# Substitutions in a minibinder against a DUF2344 domain-containing protein

The target is a DUF2344 domain-containing protein from a Deltaproteobacteria bacterium.

Target sequence: MYLRFELEGDLHRTLEFIPLAVRRKLDLAGLKLSLKAWTAMTRAERLAVCHLPVDGAGDLEVYREALAGFAERAGHPAGPLEGGPLDASAWSGARIPENVAARAPNLSAAQWSALPEDARYVLFRLAEPRRGPEKLDAALRELRLAQPPP

Starting binder sequence: MSKEEKERKKKELEKKLDKLDEEFDTARKAAAKRGRSREFFESVIDDFFERYDAVLQEYFDVVEQ

Backbone model:
Amino acid sequence: MYLRFELEGDLHRTLEFIPLAVRRKLDLAGLKLSLKAWTAMTRAERLAVCHLPVDGAGDLEVYREALAGFAERAGHPAGPLEGGPLDASAWSGARIPENVAARAPNLSAAQWSALPEDARYVLFRLAEPRRGPEKLDAALRELRLAQPPP
Amino acid sequence: MSKEEKERKKKELEKKLDKLDEEFDTARKAAAKRGRSREFFESVIDDFFERYDAVLQEYFDVVEQ
């Protein structure tokens, strides 16, 4: 099972939009996938790109090949991500990212370091300056982070 | 459904999904070793994810009750 958040609502049943777990994989693979491409792919193809791993040896190459094939067959080929593939160190480095720290000031370094890398990606992504605070706050609650003491 | 029955059914369905994940990963790695990853996705993906989706929908039905 891939990482899912309740804040995504029924997205993992409907797959109407690109899930956060897939956005992480796209960033690591260095691919840009349009919503048109996503909705034109079959449900089986959309489930495959949710499920396929990216963390093991050779996994990213398989992911790129699968996604490129699905998007091309759907009539909306995937393009390169501007600036190339992101490195996981952007959200999993030694320090809490500045955008996350600014919007989650009660999050400790120990709490951050204990999170799985994909959970750290989600917090990093939801802390983007253009987003409102609601989804970041919901993600922190689901991860049992930055809660008031009992 | 009781909270305990719901949790048991959820765990059962999670185990079924994990077993399907292992089956898919094994088949994917075998195809990759033969240099046939594209053919694997074109020939196997619809059958596998049809089965996976059936279990996944049952899982969502349980957790949304």

All structures and outcomes here come from computation, and none is measured in an assay.

## Round 1

If the binder substitutions Leu17 to Ile and Asp53 to Tyr are introduced, the predicted verdict for binding is impairment. Originally, Leu17 in the first helix rests against the target's Met1, while Asp53 in the second lies against target Leu47 and forms a salt bridge with target Arg43. The variant cannot be placed reliably. Tyrosine lacks the charge for that bridge, a plausible cost.

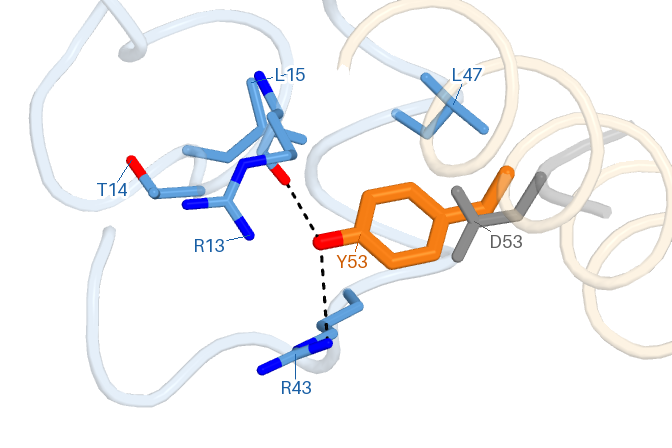
Asp53 to Tyr near target Arg13, Arg43 and Leu47, with the old side chain gray, the new one orange and target residues blue. Only one of the repeated predictions is pictured each time, with dashes for its possible hydrogen bonds; the text goes by what most predictions agree on, which may be fewer bonds.

## Round 2

With Arg38 to Tyr and Asp53 to Thr, the binder is predicted to bind less tightly than the starting design. Arg38 only grazes the target's Glu65, and no dependable arrangement emerges for the variant. Small threonine, like bulky tyrosine, removes the charge facing target Arg43, suggesting that charge matters more than size here, although neither substitution is tested alone.

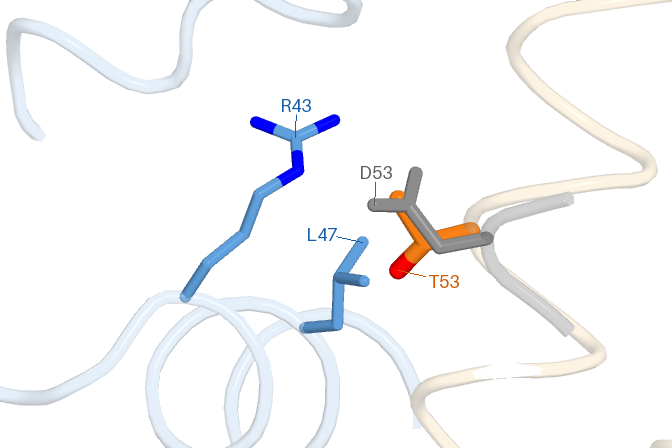
Asp53 to Thr, laid onto the earlier design's pose, with target Arg43 and Leu47.

## Round 3

Tyr52 to Met with Gln57 to Glu yields a binder expected to grip less firmly than the best design so far. Tyr52 brushes the target's Met1 and His51, and Gln57 hydrogen-bonds to target Arg13. Glutamate might seem a natural partner for arginine, but the variant's position is uncertain, leaving the decline unexplained.

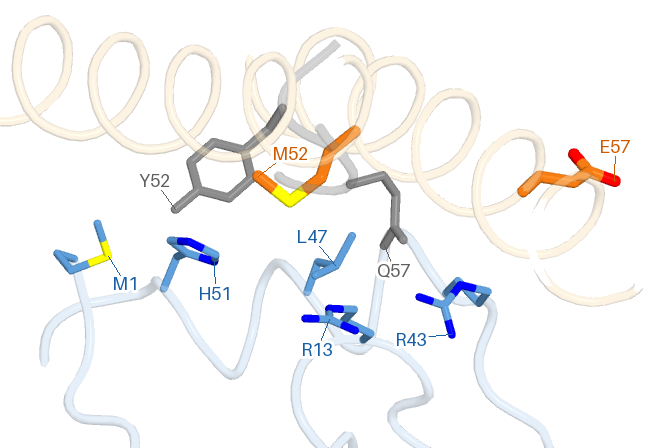
Tyr52 to Met and Gln57 to Glu, with target Met1, Arg13, Arg43, Leu47 and His51.

## Round 4

Phe24 to Met with Phe49 to Met appears highly beneficial to predicted binding, and both are carried forward. Phe24, in the first helix, presses against the target's His51 and Leu52, which Met24 only skims. In the second helix, Met49 keeps the phenylalanine's contacts with target Ala44, Leu47 and Ala48, but not His51.

Elsewhere, the binder's Glu42 reaches target Arg73, its Arg28 shifts from target Pro53 to Val62, and its Asp21 loses a hydrogen bond to the target's Met1 backbone. Flexible methionines may let the helices settle better than rigid rings do, though the credit cannot be divided.

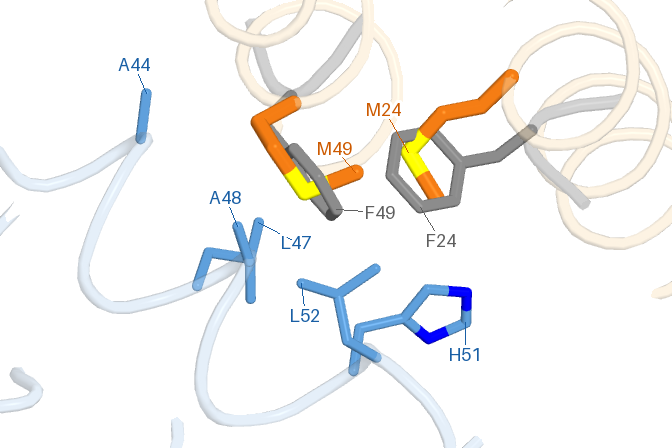
Phe49 to Met and Phe24 to Met, with target Ala44, Leu47, Ala48, His51 and Leu52.

## Round 5

Upon substituting Phe41 to Leu and Glu64 to Ala, the complex is predicted to form much less readily. Phe41 covers a nonpolar patch of target Val62, Ala66 and Phe70, while Glu64, near the binder's C-terminus, pairs with target Arg13. The variant has no well-defined placement. Leucine offers less surface and alanine no charge, so either could be responsible.

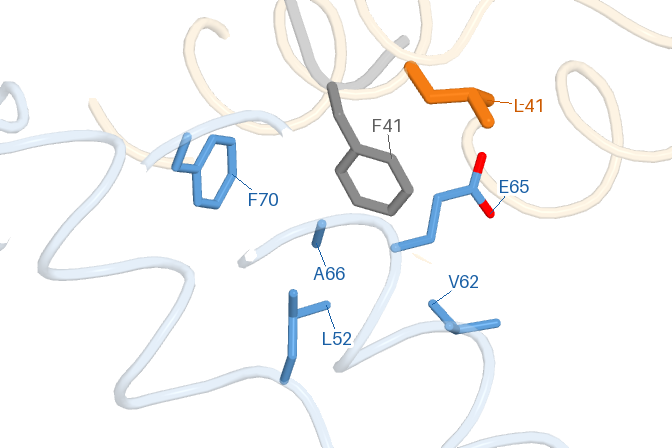
Phe41 to Leu, laid onto the earlier design's pose, with target Leu52, Val62, Glu65, Ala66 and Phe70.

## Round 6

If Phe41 to Pro and Glu50 to Asp are introduced, the computed verdict is severe impairment, with no trustworthy model of the complex. Glu50 has no lasting contact with the target, which points toward position 41. Proline, like leucine, removes the aromatic ring, and its missing backbone amide hydrogen may also disturb the second helix.

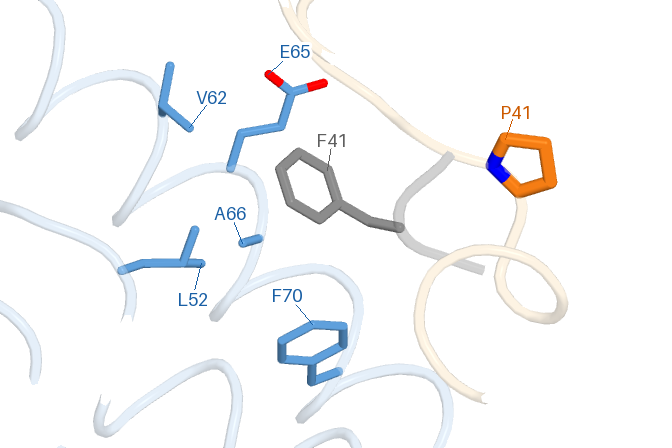
Phe41 to Pro, laid onto the earlier design's pose, with target Leu52, Val62, Glu65, Ala66 and Phe70.

## Round 7

With Ser43 to Thr and Ile45 to Val, the modelled binder holds the target less tightly. Binder position 43 makes no persistent contact in either form. Ile45 sits against the target's Ala48 and Phe70, whereas valine, one carbon smaller, only grazes Ala48. The binder's Phe41 gains target Leu52, but its Glu42 loses target Arg73. The nonpolar surface probably needs isoleucine's reach.

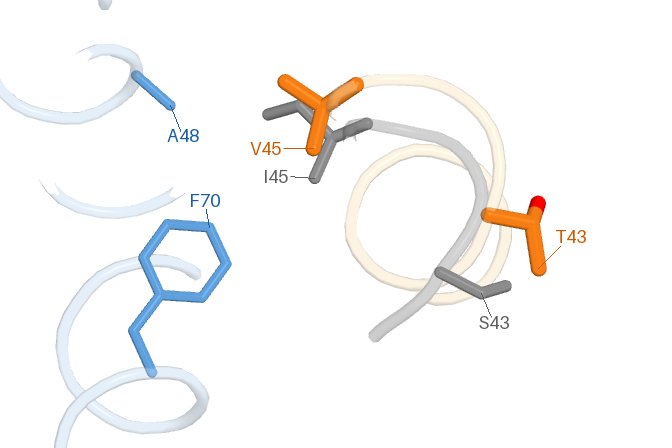
Ile45 to Val and Ser43 to Thr, with target Ala48 and Phe70.

## Round 8

Asp21 to Glu with Leu56 to Asp yields a binder predicted to grip far less firmly than the best design so far. Asp21 touches and hydrogen-bonds to the target's His51, and Leu56 lies at the edge of target Met1 and Leu47. The variant cannot be docked with confidence. Putting a charge beside those nonpolar residues may be costly, as may lengthening side chain 21.

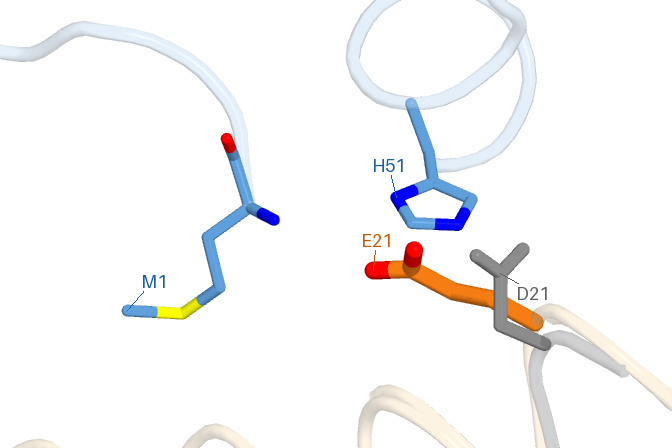
Asp21 to Glu, laid onto the earlier design's pose, with target Met1 and His51.

## Round 9

Asp21 to Thr with Val63 to Glu appears strongly detrimental to computed binding. Threonine gives up the hydrogen bond to the target's His51 and scarcely reaches it. Glu63 adds a salt bridge to target Arg4 where valine had no regular partner, and the binder's Arg28 pairs with target Asp59. However, binder Asp25 also approaches that negative charge, and binder Phe41 loses target Ala66 and Phe70. New salt bridges evidently do not guarantee a better design.

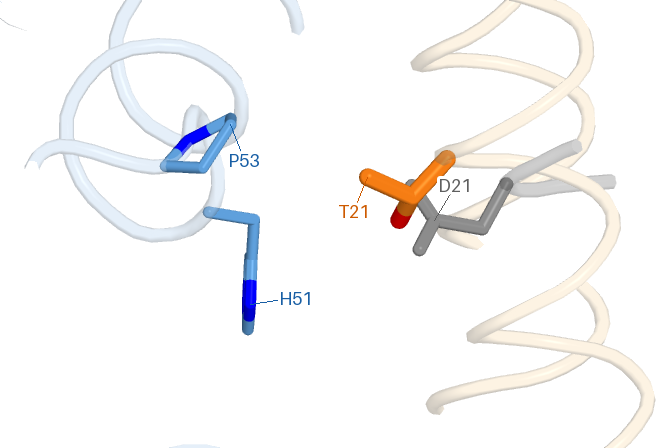
Asp21 to Thr, with target His51 and Pro53.

## Round 10

Upon substituting Asp21 to Leu and Arg34 to Ala, the complex is expected to form much more readily, and both are retained. Leucine lies against the target's His51 without aspartate's hydrogen bond, while position 34 has no stable target contact before or after. The binder's Asp18 now hydrogen-bonds to the target's Met1 backbone, and its Arg28 leaves target Val62 for Pro53 and Asp59.

Binder Phe41 loses target Ala66 and Phe70 here too, so that loss alone is unlikely to explain round 9. Leucine may cover the histidine ring without the cost of burying a charge, although Ala34 could contribute indirectly.

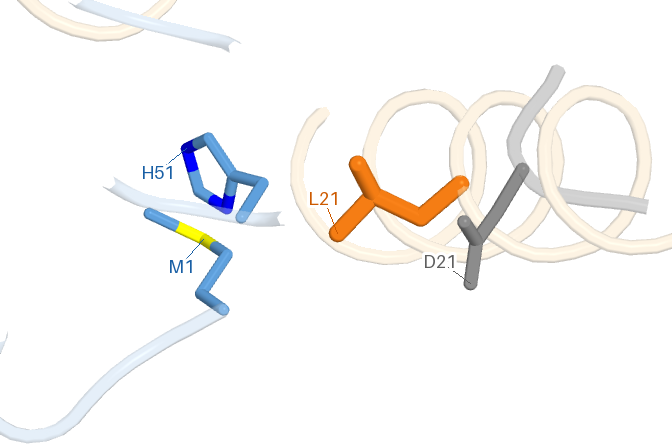
Asp21 to Leu, with target Met1 and His51.

## Round 11

If Arg28 to Ile and Phe60 to Trp are introduced, predicted binding is impaired. Arg28 rests on the target's Pro53 and forms a salt bridge with its Asp59, whereas isoleucine merely brushes target Leu52 and Val62. Binder Lys29 takes over the bridge, but binder Asp25 also nears that acid. Trp60 keeps the phenylalanine's packing against target His12 and Arg13 but loses a backbone hydrogen bond to Arg13. The larger ring apparently does not make up for these losses.

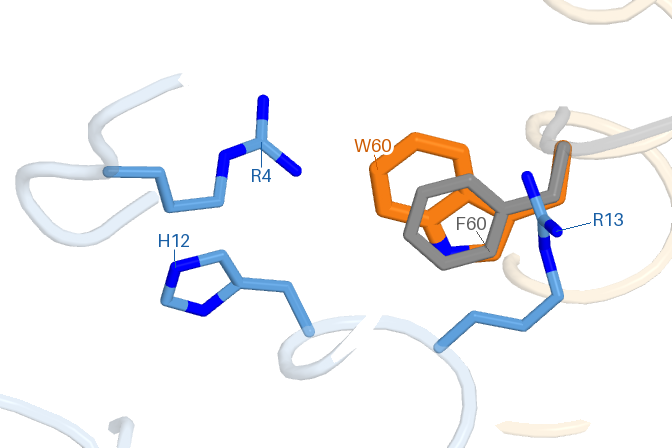
Phe60 to Trp, with target Arg4, His12 and Arg13.

## Round 12

With Leu17 to Ile and Leu56 to Gln, the binder is predicted to bind far less tightly, and its position becomes uncertain. Leu17 contacts the target's Met1, and Leu56 lightly touches target His12, Arg43 and Leu47. Each position has now changed in two unfavorable pairs. Isoleucine's branching near the backbone may suit the helix poorly, and position 56 may need to stay nonpolar.

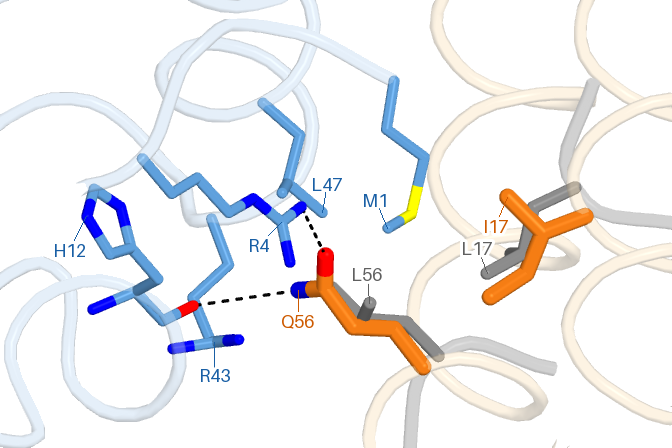
Leu56 to Gln and Leu17 to Ile, with target Met1, Arg4, His12, Arg43 and Leu47.

## Round 13

Leu21 to Ile with Arg38 to Tyr yields a binder modelled to grip much less firmly than the best design so far. Isoleucine still meets the target's His51, but Tyr38 loses arginine's light contact with target Glu65, and binder Arg28 leaves target Pro53. These small shifts hardly explain so large a decline. Isoleucine and threonine both branch at the beta carbon, a shape position 21 may tolerate poorly.

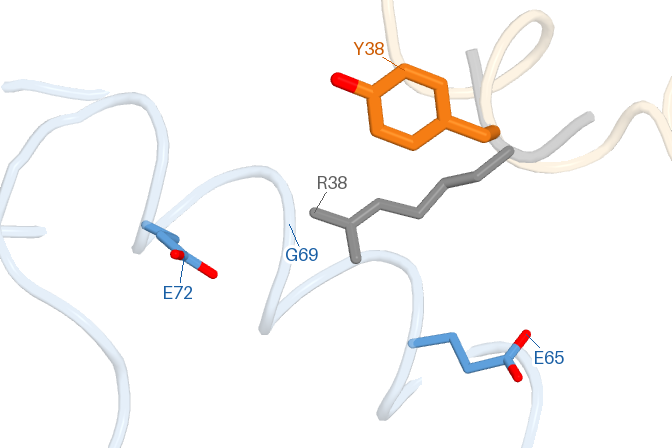
Arg38 to Tyr, with target Glu65, Gly69 and Glu72.

## Round 14

Glu42 to Ala with Asp61 to Glu appears very detrimental to predicted binding. Glu42 lies against the target's Phe70 and pairs with its Arg73, and alanine reaches neither. Glu61 keeps aspartate's charge yet loses the salt bridge to target Arg13, and binder Gln57 loses its hydrogen bond to that arginine. Position 42 probably needs more than a methyl group, while at 61 length may matter alongside charge.

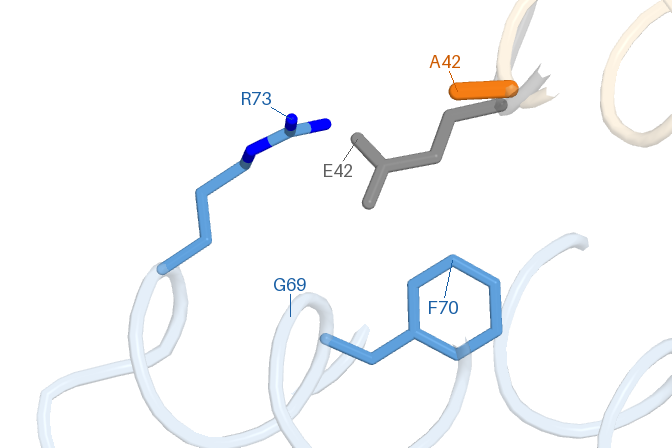
Glu42 to Ala, with target Gly69, Phe70 and Arg73.

## Round 15

Upon substituting Met49 to Tyr and Tyr52 to Val, the modelled complex forms far less readily. Tyr49 keeps the target's Ala44, Leu47 and Ala48 but loses His51, which methionine has by now reached. Val52 gives up tyrosine's packing and hydrogen bond to the same histidine. Uncovering it is a likely cost, and the result also fits round 4, where the design with methionine outdoes the one with a ring at 49.

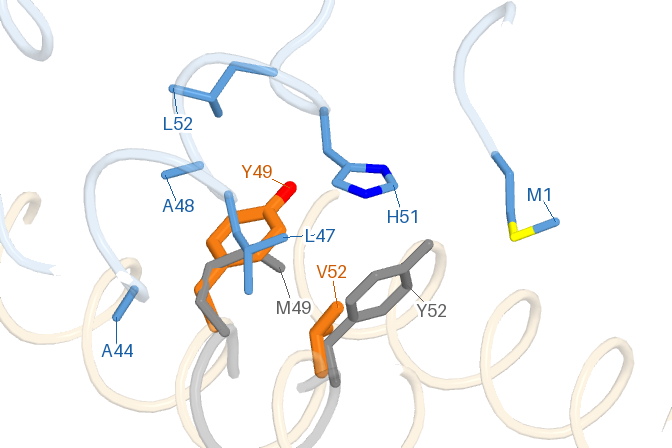
Met49 to Tyr and Tyr52 to Val, with target Met1, Ala44, Leu47, Ala48, His51 and Leu52.

## Round 16

If Asp25 to Ala and Glu64 to Ala are introduced, the predicted verdict is marked impairment, and no reliable binding geometry emerges. Asp25 only skims the target's Pro53, whereas Glu64 forms a salt bridge with target Arg13. As in round 5, removing that bridge is a plausible but unproven cause.

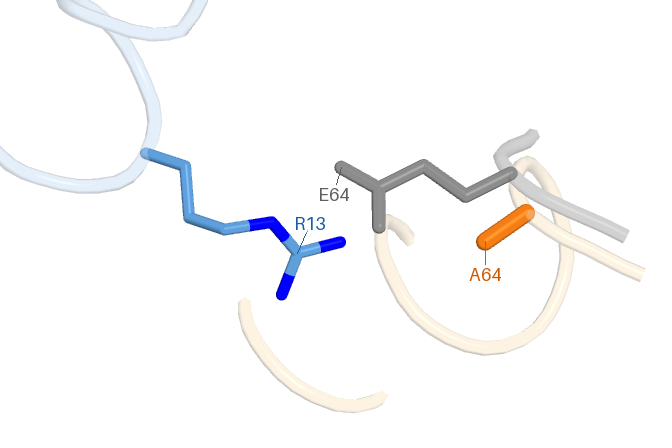
Glu64 to Ala, with target Arg13.

## Round 17

With Tyr52 to His and Gln57 to Glu, the binder is expected to bind much less tightly. Beforehand, Tyr52 packs against and hydrogen-bonds to the target's His51, and Gln57 hydrogen-bonds to target Arg13. The variant's placement is unresolved. Histidine, methionine and valine may all lack tyrosine's combination of reach and a hydroxyl group, although Glu57 is also common to this round and round 3.

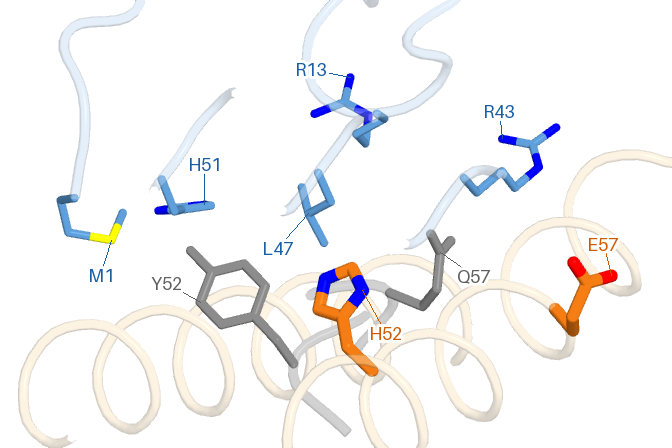
Tyr52 to His and Gln57 to Glu, with target Met1, Arg13, Arg43, Leu47 and His51.

## Round 18

Arg38 to Gln with Glu64 to Ala yields a binder predicted to grip less firmly than the best design so far. Glutamine makes fuller contact with the target's Glu65 than arginine does, though without the complementary charge. Ala64 loses the salt bridge to target Arg13. Every pair containing Ala64 fares worse, strengthening the inference that this acid matters.

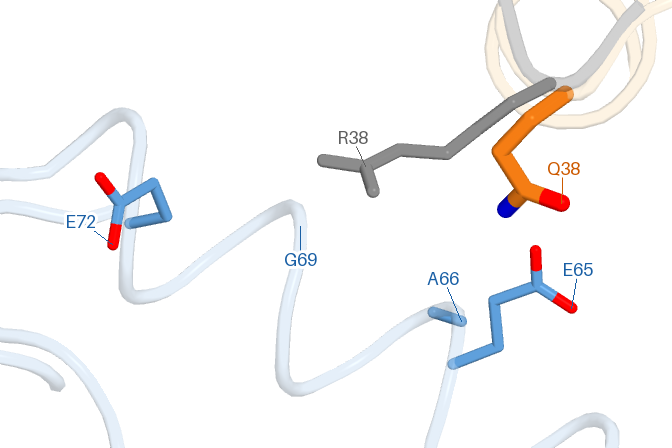
Arg38 to Gln, with target Glu65, Ala66, Gly69 and Glu72.

## Round 19

Glu42 to Phe with Asp46 to Leu appears beneficial to predicted binding, and both are kept. Phe42 trades glutamate's contacts with target Phe70 and Arg73 for packing against target Val62, Glu65 and Ala66. Where Asp46 only grazes the target's Ala44, leucine lies against target Ala44, Glu45 and Phe70. Binder Leu21 gains target Met1 and binder Tyr52 gains target Leu47, while binder Asp18 and Gln57 lose their hydrogen bonds.

Together, the nonpolar side chains seem to cover this patch better than the acids do. Unlike alanine in round 14, phenylalanine offers new packing in exchange for the salt bridge.

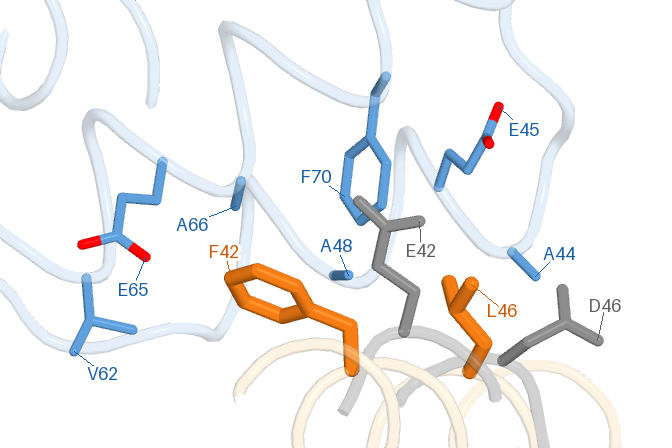
Glu42 to Phe and Asp46 to Leu, with target Ala44, Glu45, Ala48, Val62, Glu65, Ala66 and Phe70.

## The final design

The best design overall comes from round 19 and carries Leu21, Met24, Ala34, Phe42, Leu46 and Met49. It has a confidently modelled interface and is predicted to bind far better than the starting design.

Final binder sequence: MSKEEKERKKKELEKKLDKLLEEMDTARKAAAKAGRSREFFFSVILDFMERYDAVLQEYFDVVEQ

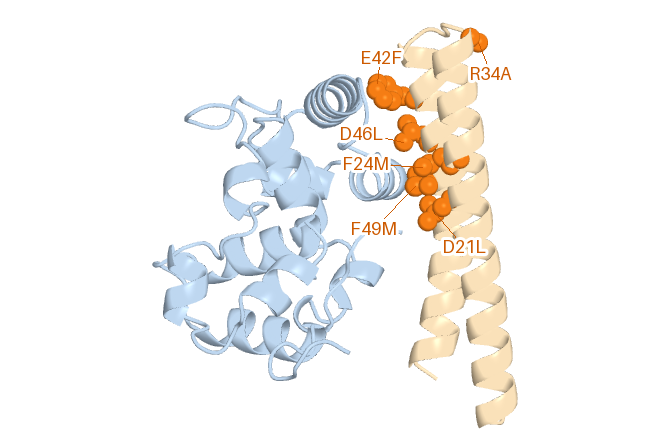
The whole final complex, with the target pale blue, the binder pale orange and side chains that differ from the start as orange spheres.

## What the target wants from a binder

The predictions favor nonpolar coverage of the target's helices, mainly from the binder's second helix. Binder Phe41 and Phe42 meet target Val62, while binder Ile45, Leu46 and flexible Met49 cover the surface formed by target Ala44, Leu47, Ala48 and Phe70. Around target His51, the favored binder residues are leucine at 21, tyrosine at 52 and methionine at 24. Binder Phe60 rests against target His12 and Arg13.

The predictions also favor complementary charges around this core: binder Asp53 against target Arg43, binder Glu64 against target Arg13, and binder Arg38 against target Glu65. Arginine is also preferred at binder position 28, beside target Pro53.

They disfavor removing those charges, shrinking binder residues 41, 42, 45 or 52, and introducing beta-branching at 17 or 21, a ring at 49, glutamate at 57 or 61, or a polar side chain at 56. Because every substitution is tested in a pair, each preference remains an inference.